# A nanobody against a RelE/ParE family toxin, substitution by substitution

Let's begin with an asparagine. It sits in a helix near the target's N-terminus, offering hydrogen bonds beside a stretch of largely nonpolar surface. The target is a type II toxin-antitoxin system RelE/ParE family toxin from Sphingomonas, or possibly one domain of it, and our binder is a nanobody. Nothing here has been made or tested: every structure and every binding effect is a prediction.

The target: MHTVIETNAYLRAAKLAGVDDDERSAIVDLIAENPEAGDIMPGCGGARKLRVAREGGGKSGGYRVVTYFAGEAFPVFLLTVFPKNVKTNLTKDEQNTFAGACKRLTDGLGGR

The starting nanobody: EVQLVESGGGLVQAGGSLRLSCVASGIDISDDLMAWYRQPPGNERDWVATIVGDKLHYADSVKGRFTVSRDNAKNTLYLQMNSLEPEDTATYYCWDFENGIWGQGTLVTVSS

In silico complex, binder last:
């Protein structure tokens, strides 16, 4: 199992999105089993977006979780989460925010 | 000026203990995602431990021997290292994710 770290921004976003404690644990477990899950988001510094089904929400419900994984020697970071129906595209400012967060994580993780 | 300053490193016998301190100036680290990394001689920087809010995470190699903690009143991050082994020899770095800052490092040498 790979180490998954919920950032402060992720925890705030999860609360706003209504992600309960059981769902948070399930998201952590899913990503710990597959740290590279999801698709690379263009312009976001290497962050991935993963669709996660919502318990009891049927096929149309769910969350989108944004993650960063630099490699096997490092933790996976959860950067944010939002309900599928709230946001379909990131604004340029949001893309820049994620690119900055990923850069800080890369600088912190890469032995430069 | 914004900075992180590590201290508490030194020479210790195998089986011994040390406590590292990381004092923050110019920023408040109270709820920040903070981490300890270490760089063994001639090797890349490795993740050691992370604190975010009240959640603690450890690399497998140090789990059960090292404890990360934070004293908000002193704006200081700590790493308590017990049962030290020669493989723990490294320069230890404090890192703040929210502000993107590294400390200068403190050298720990564990003799057999």
């Amino acid at each position: 199992m790979h180490t998954v770290i919920e950032t402060n921004a992720y925890l705030r976003a999860a609360k706003l999105a209504g992600v309960d404690d059981d769902e948070r644990s399930a998201i952590v477990d899913l990503i710990a089993e597959n740290p590279e899950a999801g698709d690379i988001m263009p312009g976001c510094g290497g962050a991935r977006k993963l669709r996660v089904a919502r318990e009891g929400g049927g096929k149309s419900g769910g969350y989108r979780v944004v993650t960063y994984f630099a490699g096997e020697a490092f933790p996976v970071f959860l950067l944010t989460v939002f309900p599928k129906n709230v946001k379909t595209n990131l604004t340029k400012d949001e893309q820049n925010t994620f690119a900055g967060a990923c850069k800080r994580l890369t600088d912190g993780l890469g032995g430069r | 000026e914004v900075q992180l300053v590590e201290s508490g490193g030194g020479l210790v016998q195998a089986g011994g203990s040390l406590r590292l301190s990381c004092v923050a100036s110019g920023i408040d680290i109270s709820d920040d995602l903070m981490a300890w990394y270490r760089q063994p001689p001639g090797n890349e920087r490795d993740w050691v431990a992370t604190i975010v809010g009240d959640k603690l995470h450890y690399a497998d190699s140090v789990k059960g021997r090292f404890t990360v903690s934070r004293d908000n009143a002193k704006n200081t991050l700590y790493l308590q290292m017990n049962s030290l082994e020669p493989e723990d020899t490294a320069t230890y770095y404090c890192w703040d994710f929210e502000n993107g800052i590294w400390g200068q490092g403190t050298l720990v040498t564990v003799s057999s």

We number each chain sequentially, without an antibody scheme. Our asparagine is the target's N8, and the binder's D31 and E98 hydrogen-bond to it. The binder's L33, T50 and H57 lie over the target's I5, T7 and F77. Its W95 and F97 meet the region around the target's R104 and L105, while framework residues Y37, W47 and W102 extend the contact onto loops.

Each mutant is built on the best design so far, the baseline, and compared with it.

## F97M

The likely effect of F97M is that binding gets neither stronger nor weaker. In CDR3, F97 rests against the target's R104 and L105, with a backbone hydrogen bond to R104. Methionine gives these up and leans on the target's T7, perhaps an even trade. We keep the baseline.

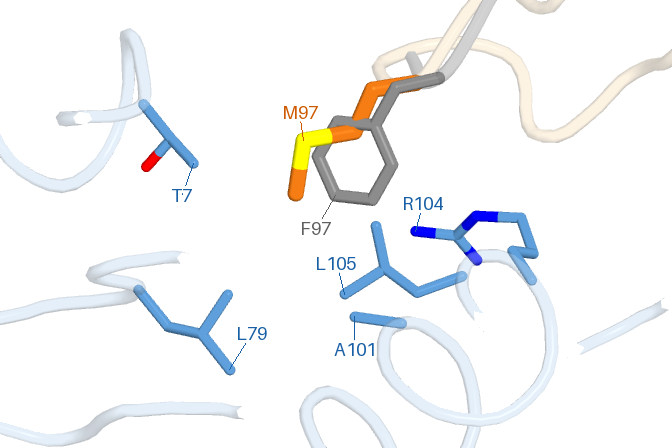
F97M near the target's T7, R104 and L105, with the old side chain gray, the new one orange and target residues blue. Only one of the repeated predictions is pictured each time, with dashes for its possible hydrogen bonds; the description keeps to bonds found in a majority of the models.

## H57T

H57T leaves the nanobody a much weaker binder in the prediction. This CDR2 histidine covers I5 on a target strand, and with threonine we get no reliable complex. The shorter side chain may be unable to reach that hydrophobic surface.

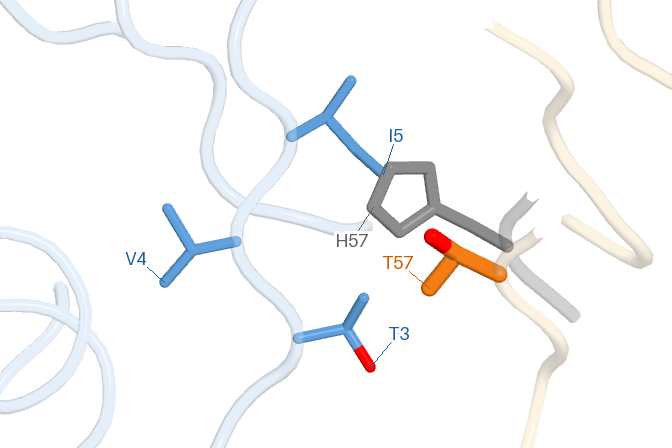
H57T beside the target's T3, V4 and I5.

## V52G

After V52G, predicted binding deteriorates. The CDR2 valine only grazes the target's I5, E6 and N8, and glycine holds no consistent contact. Even a light touch may help, or glycine may make the loop too flexible.

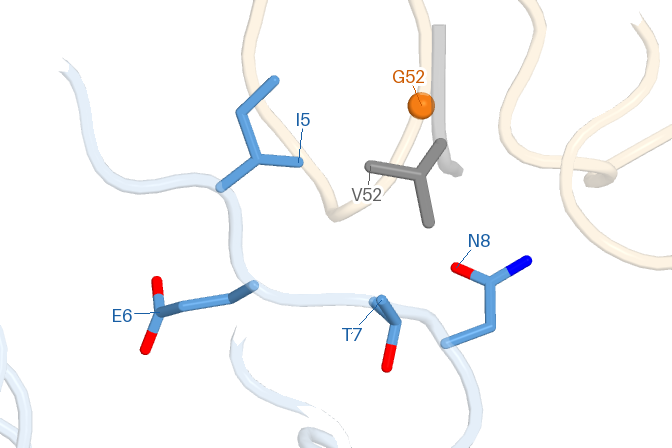
V52G with target residues I5 through N8.

## G100T

Carrying G100T, the binder forms a modelled interaction far weaker than the baseline's. G100, in CDR3, just brushes the target's R104, and the mutant cannot be placed with confidence. So faint a contact explains little, but the loop may need a backbone shape that glycine allows and threonine resists.

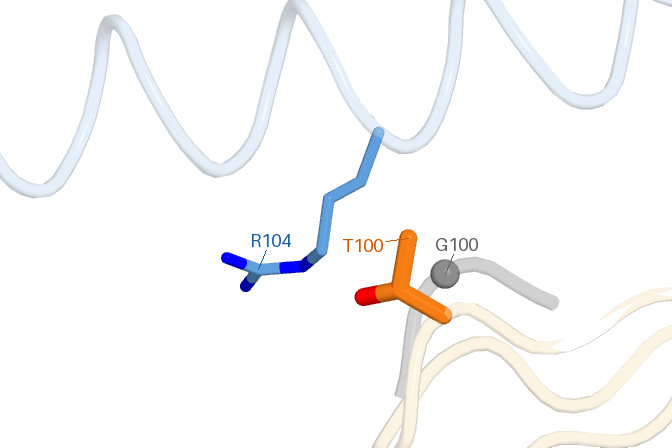
G100T near the target's R104.

## W95F

The W95F mutant is expected to bind less avidly than the baseline. The CDR3 tryptophan lies against the target's L105 and G108, and phenylalanine keeps only L105. Elsewhere, the binder's R45 reaches the target's L109 and W102 bonds to the target's R104 backbone, but F97 loses L105. The rearrangement apparently costs more than it returns.

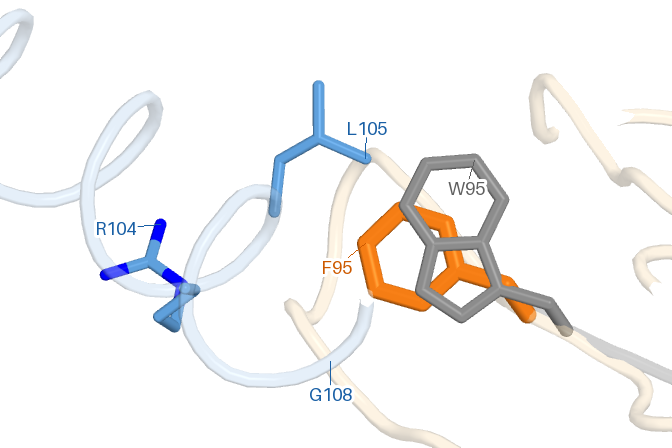
W95F with the target's R104, L105 and G108.

## F97A and E98D

The likely effect of F97A with E98D is that binding gets much weaker. Before, these CDR3 neighbors engage the target's R104 and L105 through F97, and its N8 through E98. Afterward, no dependable arrangement emerges. Alanine removes the ring and aspartate shortens the acid's reach, and we cannot separate the two.

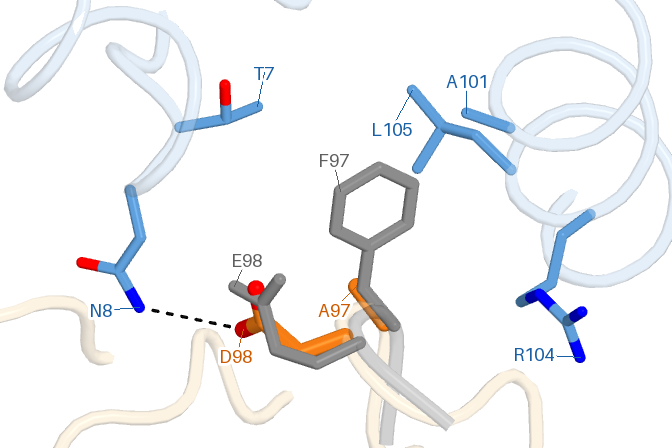
F97A and E98D near the target's T7, N8, R104 and L105.

## T50M

T50M leaves us with a far weaker predicted binder. The compact CDR2 threonine sits against the target's I5, while methionine yields no convincing complex. You might expect a more hydrophobic residue to suit an isoleucine, but there may be no room for the extra length.

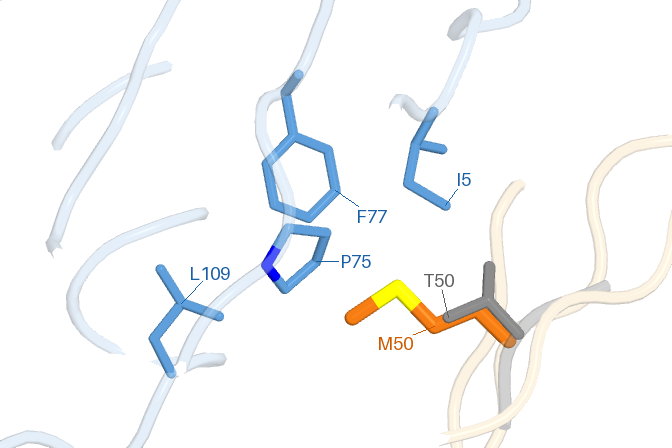
T50M with the target's I5, P75, F77 and L109.

## L33F and G53N

After L33F and G53N together, computed binding deteriorates sharply, and the binder's position becomes uncertain. L33, in CDR1, nestles against the target's T7 and F77, whereas G53, in CDR2, has no lasting contact. The ring could crowd the interface, or asparagine could disturb CDR2.

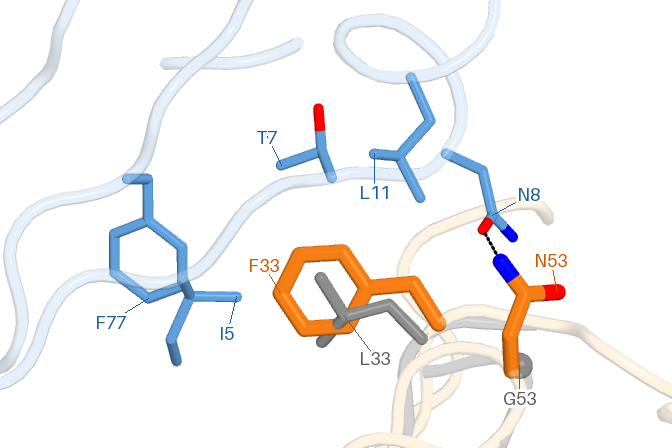
L33F and G53N near the target's I5, T7, N8 and F77.

## K55W

Carrying K55W, the binder is predicted to hold the target far more weakly than the baseline does. This CDR2 lysine lies near the target's R24, so removing its positive charge looks attractive. Yet the mutant finds no reliable placement. The original contact doesn't explain that, though tryptophan's bulk might.

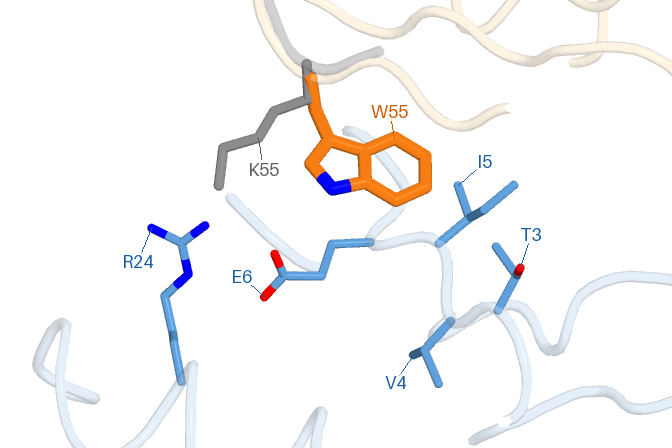
K55W, laid onto the earlier design's pose, with the target's I5, E6 and R24.

## L33Q

The L33Q mutant should, by prediction, bind much less avidly than the baseline. Leucine's contacts with the target's T7 and F77 give way to an unresolved complex. A polar amide is plausibly a poor partner for F77. Together with the L33F pair, this suggests a preference for a nonpolar side chain of moderate size.

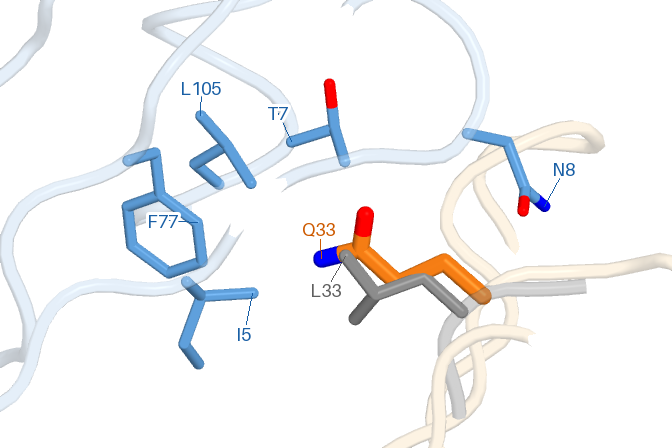
L33Q with the target's I5, T7, F77 and L105.

## G53L and E98D

The likely effect of G53L with E98D is that binding gets far weaker. In the baseline, G53 makes no regular contact and E98 bonds to the target's N8. The mutant has no trustworthy placement. Each position has now appeared in another unfavorable pair, so the lost glycine and the shortened acid are both suspects.

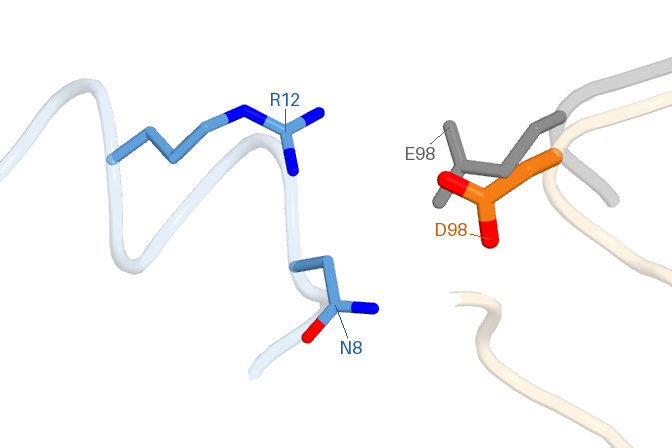
E98D near the target's N8 and R12.

## D32N and N99Y

D32N and N99Y leave the nanobody a much weaker binder, as modelled, with no well-defined complex. D32, in CDR1, only skims the target's N8, as N99, in CDR3, does its R104. We remove a charge and add a ring at once, and these slight contacts don't tell us which matters.

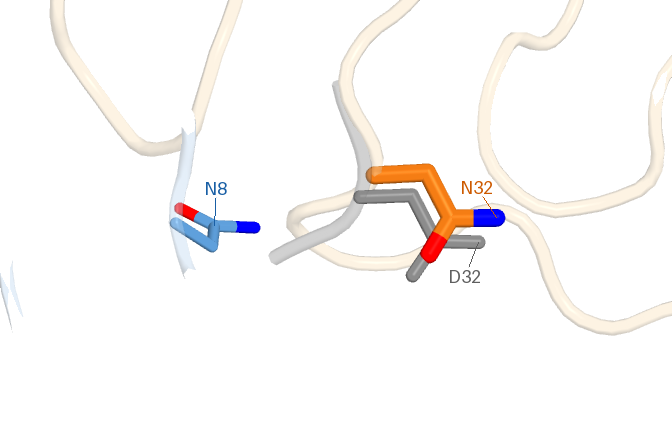
D32N beside the target's N8.

## F97I

After F97I, predicted binding deteriorates. Isoleucine keeps the target's L105 and adds F77, but loses phenylalanine's packing and backbone bond with R104. Methionine loses those too without penalty, so they cannot be the whole explanation. Branching close to the backbone may suit this loop poorly.

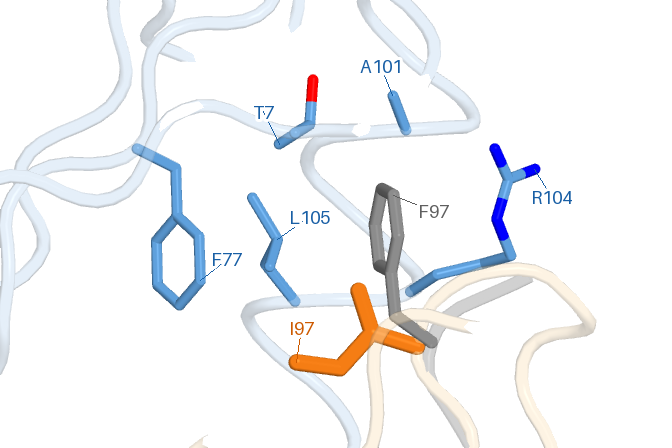
F97I with the target's F77, R104 and L105.

## W95S

Carrying W95S, the binder forms a predicted interaction stronger than the baseline's. Serine surrenders tryptophan's contacts with the target's L105 and G108 and makes no stable ones itself. But look at the framework: R45 now meets the target's G108 and L109, and W47 meets its F74. The binder's K55 is also no longer close to the target's like-charged R24.

Removing the ring altogether may let the framework settle in a way that merely shrinking it to phenylalanine does not. W95S becomes our baseline.

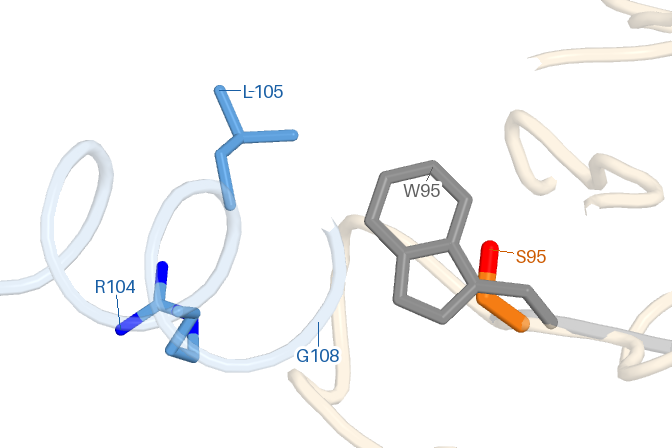
W95S with the target's R104, L105 and G108.

## D32E and F97S

The mutant with D32E and F97S is expected to bind more avidly than the baseline. Glutamate at 32 grazes the target's N8, just as aspartate does. F97, which in this baseline rests on the target's T7 and L105, becomes a serine in only faint contact with R104 and L105.

The gains come elsewhere. The binder's E98 now lies against the target's T7 and bonds to the N8 backbone, and W47 forms a backbone-to-backbone hydrogen bond with the target's A73. Serine may make room for this, but neither substitution is isolated. We carry both forward with W95S.

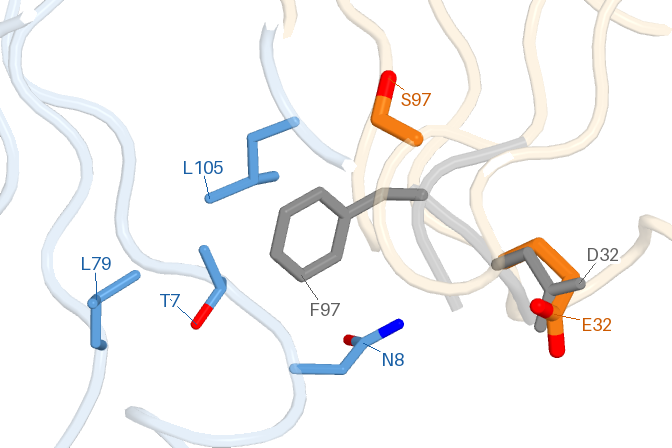
F97S and D32E near the target's T7, N8 and L105.

## D31N and S97H

The likely effect of D31N with S97H is that binding gets weaker. CDR1 position 31 keeps its backbone bond to the target's N8. Histidine goes beyond serine's light touch, contacting the target's F77 and L105 and bonding to the L105 backbone, yet W47 loses its bond with the target's A73. Added bulk may shift the framework, although the lost charge at 31 could also matter.

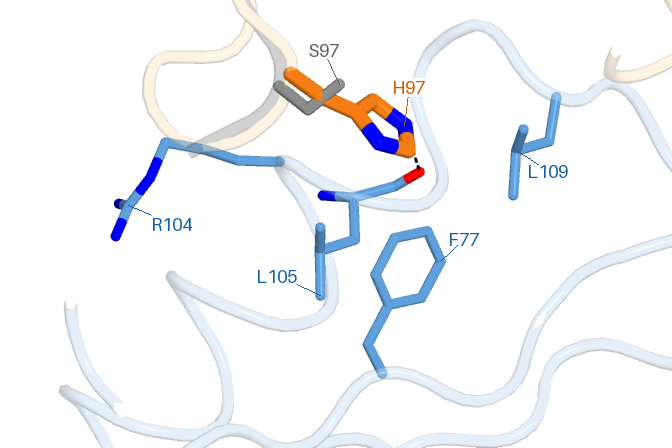
S97H with the target's F77, R104, L105 and L109.

## E98R

E98R leaves the nanobody a far weaker predicted binder. By now E98 lies along the target's T7 and N8, bonds to the backbone of N8 and A9, and reaches R104 through its own backbone. With arginine, no credible complex forms. A carboxylate can accept bonds from backbone NH groups at a helix's start, whereas arginine cannot, and it may also be repelled by the target's R12.

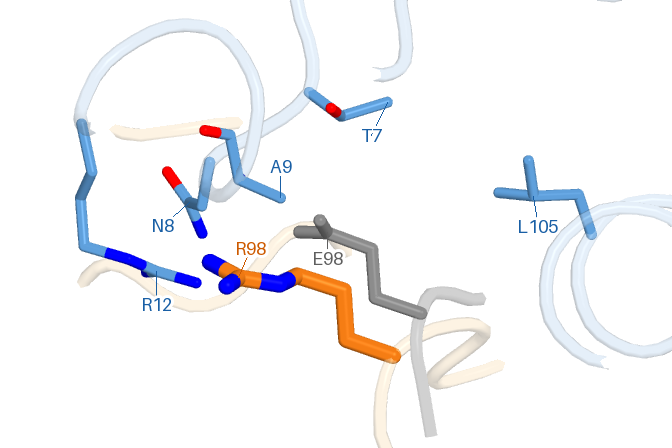
E98R, laid onto the earlier design's pose, near the target's T7, N8, A9 and R12.

## E98R and N99R

After E98R and N99R together, computed binding deteriorates severely. The substitutions replace the glutamate that engages the target's N8 and A9 and the asparagine that brushes its R104, and the placement is again unreliable. E98R alone does as much, so all we learn about N99R is that it brings no rescue.

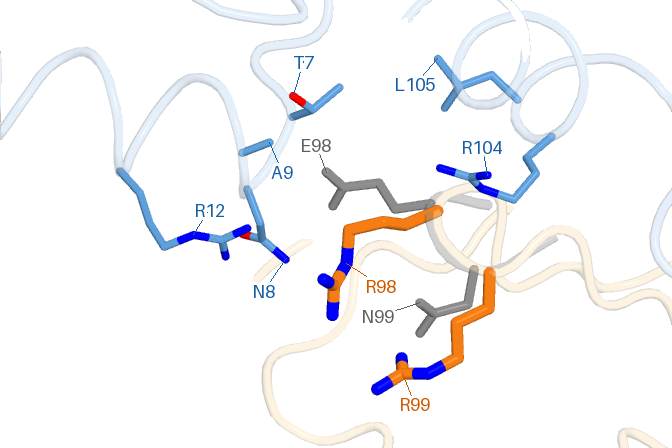
E98R and N99R, laid onto the earlier design's pose, near the target's N8, R12 and R104.

## The resulting design

The best design overall carries D32E, W95S and F97S. It is predicted to bind far better than the starting nanobody, with moderate confidence in the interface.

Its sequence: EVQLVESGGGLVQAGGSLRLSCVASGIDISDELMAWYRQPPGNERDWVATIVGDKLHYADSVKGRFTVSRDNAKNTLYLQMNSLEPEDTATYYCSDSENGIWGQGTLVTVSS

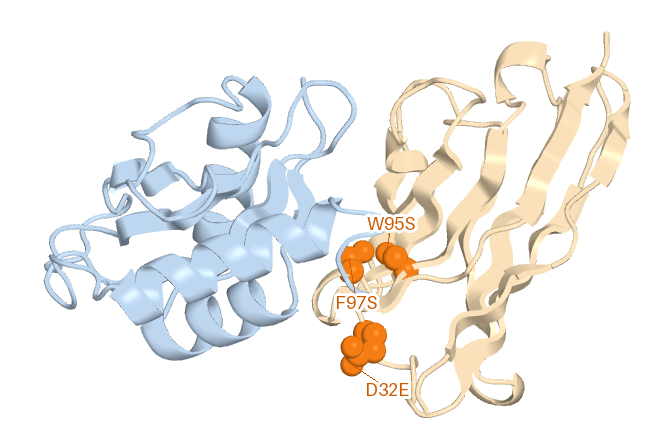
The final complex, with the target pale blue, the binder pale orange and the side chains that differ from the start as orange spheres.

## What this target wants

At the target's N8 and A9, the predictions favor hydrogen bonds from the binder's E98, joined by the D31 backbone at N8. Keep that glutamate: arginine fares badly, as do both pairs containing aspartate.

Over the target's T3, I5 and T7, they favor a close fit, with moderately sized, nonpolar L33, compact T50 and the H57 ring. Avoid glutamine at 33, methionine at 50 and threonine at 57.

They also favor letting the framework make contact. The binder's W47 covers the target's T3, I5 and P75 and bonds to A73. Y37 meets the target's F74 and the L105 backbone, R45 bonds to its D107 backbone, and W102 rests on its G108. This arrangement comes with small serines at 95 and 97, the latter tried only alongside E32.

Finally, the predictions favor retaining the binder's V52 and G100, probably G53 too, and avoiding tryptophan at 55. So give this target a glutamate for its helix, a snug cover for its strand and room for the framework to approach.